Designing a helical minibinder for Treponema D-alanine–D-alanine ligase

A methionine lies on a surface helix of D-alanine–D-alanine ligase from Treponema, offering a flexible, nonpolar side chain among aromatic and charged neighbours. This patch is the site for a 66-residue helical minibinder. Every structure and binding outcome described here is computed rather than measured.

Target sequence: MNIAIIYGGRSGEHEISLISAAAIARAVGKNHSVTLIGITKKGEWYLQDSEEYERICKEQDSPLTITEKPENAISVIPAGKKNAFRTADKTLSIDVVFPALHGTYGEDGTIQGLLDMADIAYVGCSTMSSSLTMDKEKTKLVAEASGIKVVPYICMKRCDLNDSQRYDEMFQRAIDTLGFPLFIKPCCAGSSNGGSKAQTPKEFSFALMEAFSWDDKVLIEKAINAKEVECSVTGNSVTAATGSETDSVKAYIPGEILPTHTFYDFDAKYNDPDGAKLKIPADISADMIETVRSTAVKIYKAMDGSGLSRVDFFIDRDTNELYFNEINTMPGFTPISMFPKMCGEAGLDFPQLTNLLIDEAVSRHSEKSKLQTSR

Starting binder sequence: SLEELLERVDDMDFDIDDFLEFVREIKELMEDDDFEDDDDGDEALEIFWEAYEKFMEYLRERRRRR

In silico complex, binder last:
Amino acid sequence: MNIAIIYGGRSGEHEISLISAAAIARAVGKNHSVTLIGITKKGEWYLQDSEEYERICKEQDSPLTITEKPENAISVIPAGKKNAFRTADKTLSIDVVFPALHGTYGEDGTIQGLLDMADIAYVGCSTMSSSLTMDKEKTKLVAEASGIKVVPYICMKRCDLNDSQRYDEMFQRAIDTLGFPLFIKPCCAGSSNGGSKAQTPKEFSFALMEAFSWDDKVLIEKAINAKEVECSVTGNSVTAATGSETDSVKAYIPGEILPTHTFYDFDAKYNDPDGAKLKIPADISADMIETVRSTAVKIYKAMDGSGLSRVDFFIDRDTNELYFNEINTMPGFTPISMFPKMCGEAGLDFPQLTNLLIDEAVSRHSEKSKLQTSR
Amino acid sequence: SLEELLERVDDMDFDIDDFLEFVREIKELMEDDDFEDDDDGDEALEIFWEAYEKFMEYLRERRRRR
């Protein structure tokens, strides 16, 4: 098959996408043809020359680059299916799209909506699931409806700043119901930008306004002294056939993010390209491993997950209680990133993982194409 | 700079958008590698709280006119 890898993007995670996409291209190219489509920081789409693919295959640690040749500017044609991608002089033949886009415009339903309108198979969650899971408040509401424990929270919106009485009421309600320490974060921002802890009302006011400079929706949580544990999930929670090896929902061995300023040694840890220190498997009991995995599956199913997601948890260090934090539909995807490392510990290596995701995308698109769309 | 930010507090129209842009600028200065001095951090926070008080006064004035 010919797999289009779309990478870069108009996002603060552009550079990580270049690294993830290079790794994906090398792995996919073992069994498939690869087409590279770079998106600039301004949001412009360019077909890349085959020499760029050859280069990264020779230079195993090199990220992809984006060359902006006007004749290679891409147009996406509605209903074009395998022929949806065009330059001035060419119509491309693409079997599956692999969007290697992190954060804004990659995980929020926008690229997925475009690809849905093009009617082409693509890796990852649907438009609805991507949009839903990008919003931490809406994600928590759905998780709670499924009986999943979340960190206690209050959501504040930009419109709540328009009325001093409403603002003061919500400010005090957060203090009274959640209690210090608080953690304040943007609801929809793709990076960890704008998140901070508050111990006092003055600190809370600063944290709140700083978060609002990033997002019109801000989440106020009870701060928990917790281990941060993550779990990879693959499969199709909507259409998978019973017993399908390709599509059945599977949670992998959990990993733990270690605090950078509280550990003494790097014994069982290594760096994520995002700068995180990782331990796989997580340092938790066998019973908690199974609880994390089963809860990750339950969350993934509640969000109508497809393709992949990384489900993030807190485990309270004092009570050992498990809390759902957030779910990421296009996590870091280099060979040393947490998501593929957790899959690899379960025996699914990086090339096998990319093939699994591509096969699920084909199957999901085929099943969707069987649905009646006209009378 | 801190000096430029402080002067702007005195002259700023404090609608929500202007205030949030100001907060982002303070945070960017606090994250500068040269800005890890405790004295500079305290000064930046004092500038923030002065602007925040003016913003809250703006909101209270806006409510009374409506």

Binder residues Phe19, Leu20 and Val23 in helix 2, with Phe48 and Tyr52 in helix 3, surround that methionine, the target's Met209. Each mutant is compared with the baseline, the best design so far, which is initially the starting binder.

The first mutant combines I16T and E46D. In helix 2, Ile16 rests against the target's Arg158, Leu161 and Asn162, while Glu46 in helix 3 has no lasting contact. Predicted affinity is essentially unchanged, and the baseline stays. The smaller Thr16 only grazes those residues, and Asp46 forms a salt bridge with target Lys202, so a loss and a gain may cancel.

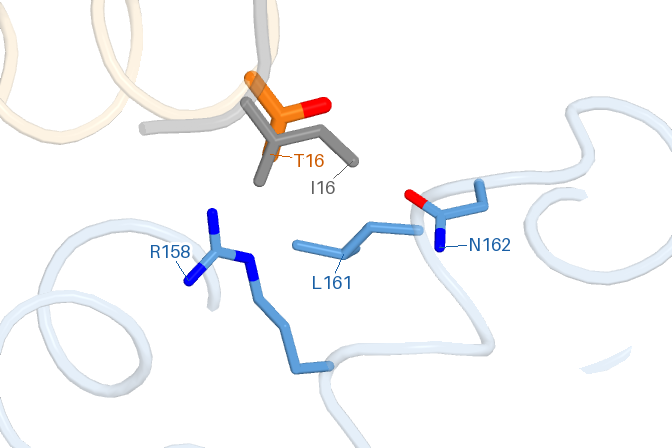
I16T beside target Arg158, Leu161 and Asn162, with the old side chain gray, the new one orange and target residues blue. These views use one predicted model apiece and draw its polar contacts as dashes; the text counts only contacts that most of the models share.

I16V shortens the same isoleucine, and the accompanying R60L replaces a helix 3 arginine that brushes target Ser164. This mutant ranks lower and is set aside. Val16 keeps target Arg158 and Leu161 but loses Asn162, while Leu60 still skims Ser164. Exposing a nonpolar leucine may be costly, but the two effects cannot be separated.

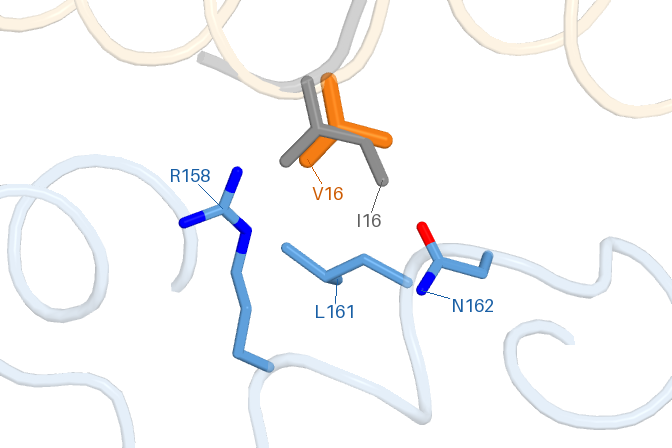
I16V with target Arg158, Leu161 and Asn162.

Next, I16T again alters the isoleucine facing target Arg158, Leu161 and Asn162, now alongside E53Q at a helix 3 position with no regular target partner. Predicted affinity increases, and both mutations enter the baseline. Thr16 packs against Arg158 alone, and Gln53 stays off the target. The contacts do not explain the gain, and neither mutation can take sole credit.

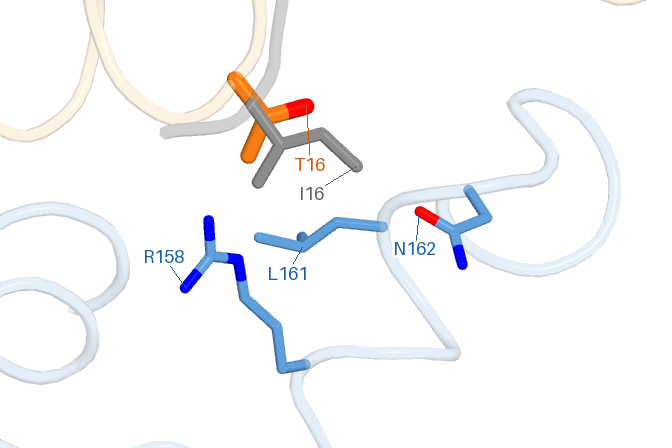
I16T near target Arg158, Leu161 and Asn162.

E46D and F48Y both fall in helix 3. In this baseline Glu46 pairs with target Lys202, and Phe48 lies against target Ser205, Phe206 and Met209. The mutant ranks about level and is not kept. Asp46 preserves the salt bridge. Tyr48 packs against Ser205 and Phe206 and hydrogen-bonds to their backbone and the serine side chain, but leaves Met209. Elsewhere in the binder, Lys27 gains target Phe206, Leu45 loses Lys202, and Tyr52 loses Met209. New polar bonds may merely compensate for lost packing.

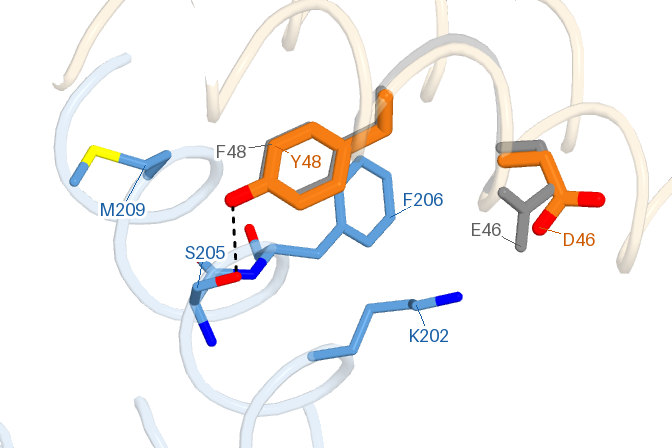
F48Y and E46D with target Lys202, Ser205, Phe206 and Met209.

Farther along helix 3 come R60Q and R63E. Arg60 lightly touches target Ser164 and Asp168, while Arg63 makes a salt bridge to Asp163 and a hydrogen bond to Gln165. Predicted binding holds steady, as does the baseline. Gln60 grazes Ser164, and binder Leu59 loses its contact there. Glu63 hydrogen-bonds to Ser164 but brings a negative charge close to Asp163, which plausibly offsets the benefit.

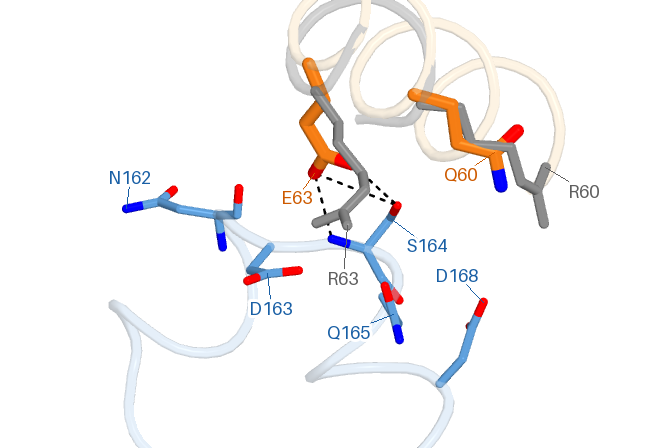
R63E and R60Q with target Asn162, Asp163, Ser164, Gln165 and Asp168.

D37G removes a helix 3 side chain that just reaches target Lys269. The ranking hardly moves, so Asp37 stays. Gly37 has no persistent contact, suggesting that this glancing encounter of opposite charges contributes little.

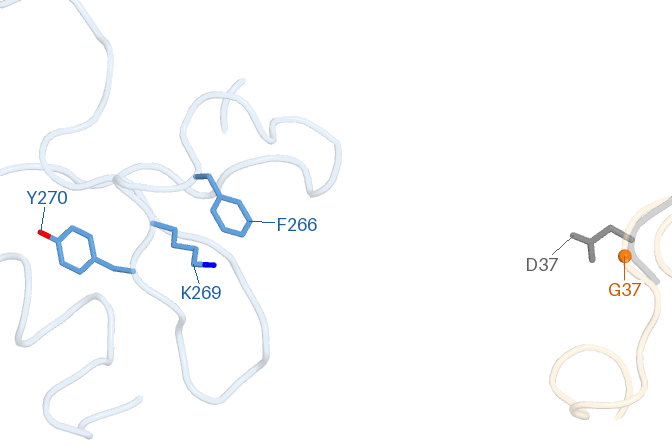
D37G with target Phe266, Lys269 and Tyr270.

D37E instead lengthens the acid beside target Lys269. Predicted affinity is much the same, and the mutation is dropped. Despite its extra reach, Glu37 finds no stable partner, probably because the position is peripheral.

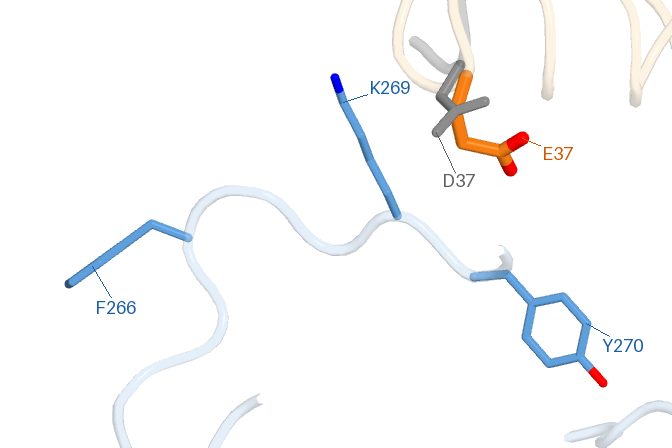
D37E with target Phe266, Lys269 and Tyr270.

F48M puts a flexible chain in place of the ring that meets target Ser205, Phe206 and Met209. It is predicted to diminish binding sharply and is discarded. The binder can no longer be placed reliably, so new contacts cannot be read. Since tyrosine is tolerated in the earlier double mutant, the likely requirement is a broad, rigid aromatic ring, which nonpolar character alone does not replace.

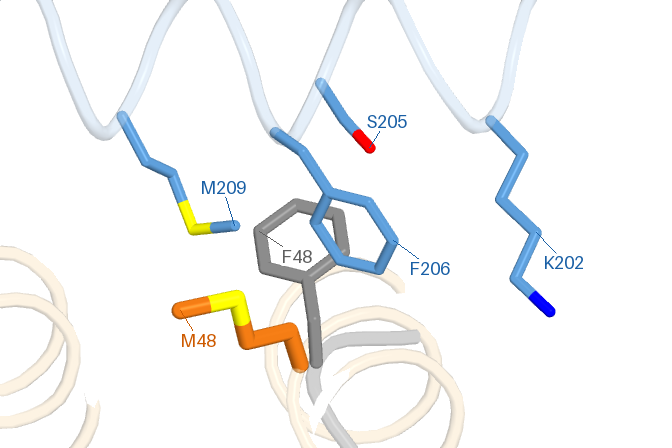
F48M with target Lys202, Ser205, Phe206 and Met209.

In helix 2, F19E substitutes an acid for another ring lying on target Met209. The mutant ranks far lower, and Phe19 is retained. No trustworthy bound arrangement emerges. A carboxylate here would presumably have to shed water to sit against a methionine that cannot balance its charge.

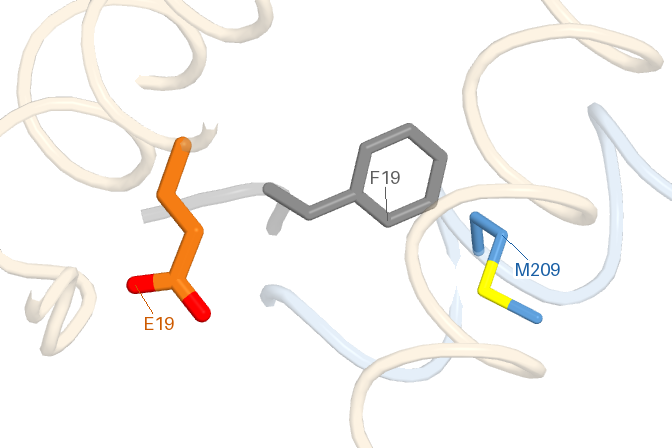
F19E overlaid on the baseline pose, with target Met209.

T16Y and F19S enlarge the residue on target Arg158 and shrink the one on target Met209. Predicted affinity decreases steeply, and neither is adopted. Again the binder's placement is uncertain. Losing the Phe19 ring is a plausible cause, given F19E, although the bulky Tyr16 may also contribute.

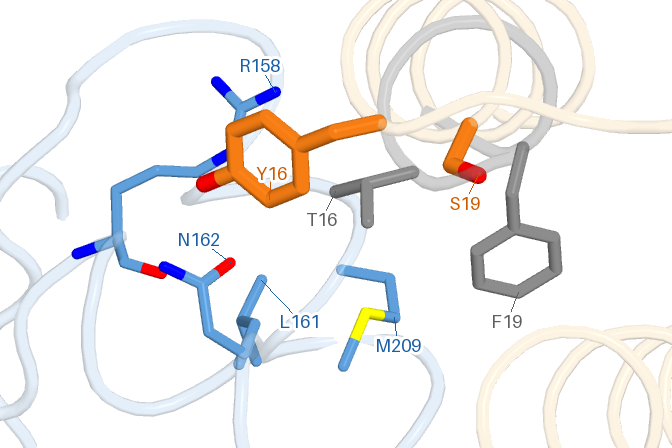
T16Y and F19S overlaid on the baseline pose, with target Arg158, Leu161, Asn162 and Met209.

M56V changes the helix 3 methionine that leans on target Tyr167. The result is a large decrease in predicted affinity, so Met56 remains. Val56 makes no sustained contact, though binder Arg62 gains a hydrogen bond to target Asn162. Valine is probably too short to reach the tyrosine ring, and its branching next to the backbone also suits helices poorly.

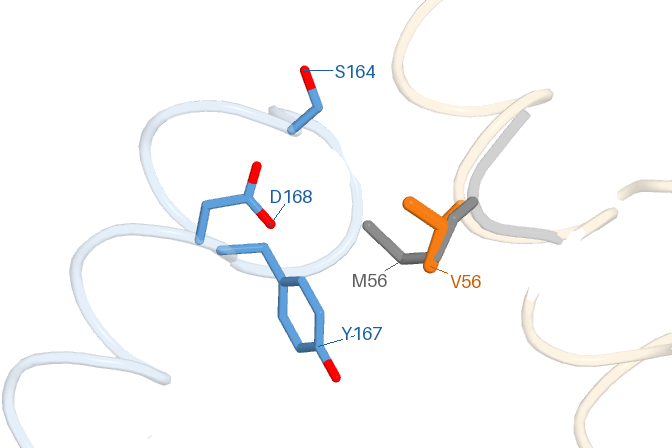
M56V with target Ser164, Tyr167 and Asp168.

V9A trims a helix 1 residue outside the interface, while D37N neutralizes the aspartate at the edge of target Lys269. This pair ranks alongside the baseline and is not carried forward. Neither new residue engages the target. With glycine, glutamate and asparagine all tolerated, position 37 appears to matter little.

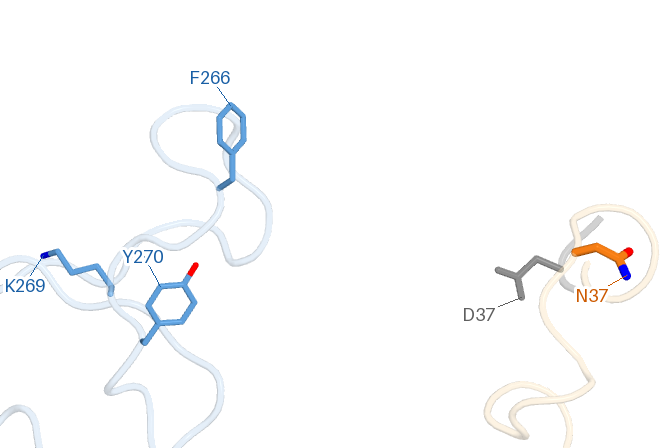
D37N with target Phe266, Lys269 and Tyr270.

F14Y adds a hydroxyl to Phe14, which sits in the loop before helix 2 without a consistent target contact. The mutation is predicted to boost binding and joins the baseline. Tyr14 has no such contact either, so the interface offers no explanation. A more polar ring might suit the loop or help position helix 2, but that is conjecture.

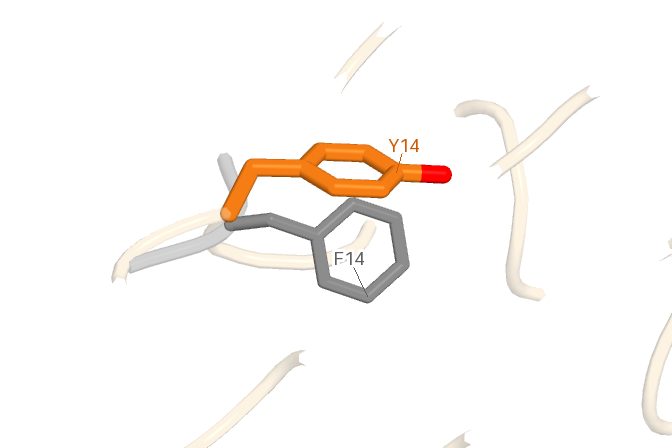
F14Y, with no target residue near enough to be drawn.

D39E and L45M both alter helix 3, where Asp39 has no settled target partner and Leu45 lies against target Lys202 and Phe206. The mutant ranks higher, and both mutations are kept. Glu39 remains off the interface, and Met45 meets the same residues as the leucine. Its unbranched chain may fit better around the phenyl ring and the lysine's hydrocarbon stem, but a contribution from Glu39 cannot be excluded.

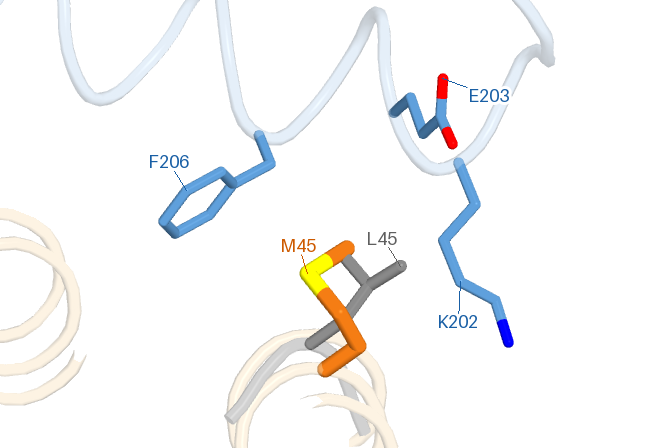
L45M with target Lys202, Glu203 and Phe206.

E50M replaces a helix 3 glutamate that does not engage the target, and M56L replaces the methionine on target Tyr167. There is no appreciable change in predicted affinity, and the baseline stands. Met50 finds no partner, while Leu56 maintains the packing against Tyr167. The contrast with valine suggests that position 56 needs a nonpolar side chain of sufficient length.

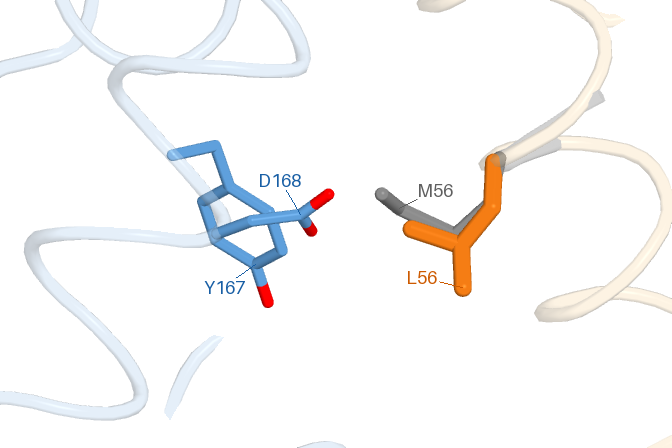
M56L with target Tyr167 and Asp168.

The best design overall carries F14Y, I16T, D39E, L45M and E53Q. It ranks far higher than the starting binder, and its interface is predicted with confidence.

Final binder sequence: SLEELLERVDDMDYDTDDFLEFVREIKELMEDDDFEDDEDGDEAMEIFWEAYQKFMEYLRERRRRR

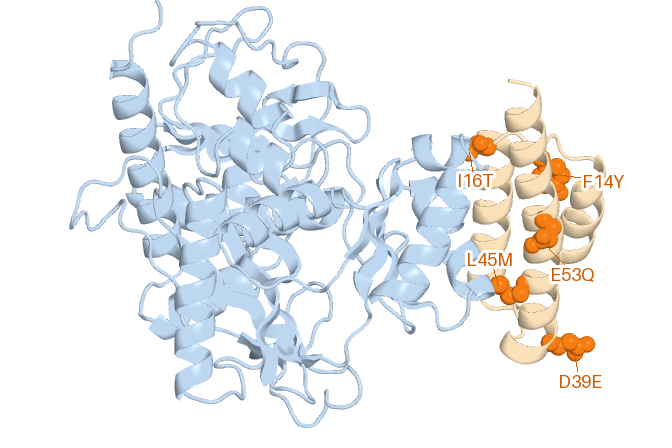
The whole final complex, with the target pale blue, the binder pale orange and side chains that differ from the start as orange spheres.

For this target, the predictions favor a nonpolar core around its Met209 and Phe206. Binder Phe19, Leu20, Val23, Phe48 and Tyr52 enclose the methionine, while Ile26, Lys27, Met30 and Met45 help cover the phenylalanine. The clearest preferences are for aromatic rings at binder positions 19 and 48, and for methionine or leucine at 56 to reach target Tyr167, which also hydrogen-bonds to binder Tyr52. Around this core, the final model pairs binder Asp17, Arg24 and Arg63 with target Arg158, Glu210 and Asp163, respectively, although no mutant isolates the value of these salt bridges.

The predictions also favor tyrosine at binder position 14, and support Thr16 with Gln53 and Glu39 with Met45 as pairs, while position 37 is permissive. They argue against a charged or small polar residue at 19, a flexible chain in place of the ring at 48, and a short, branched side chain at 56.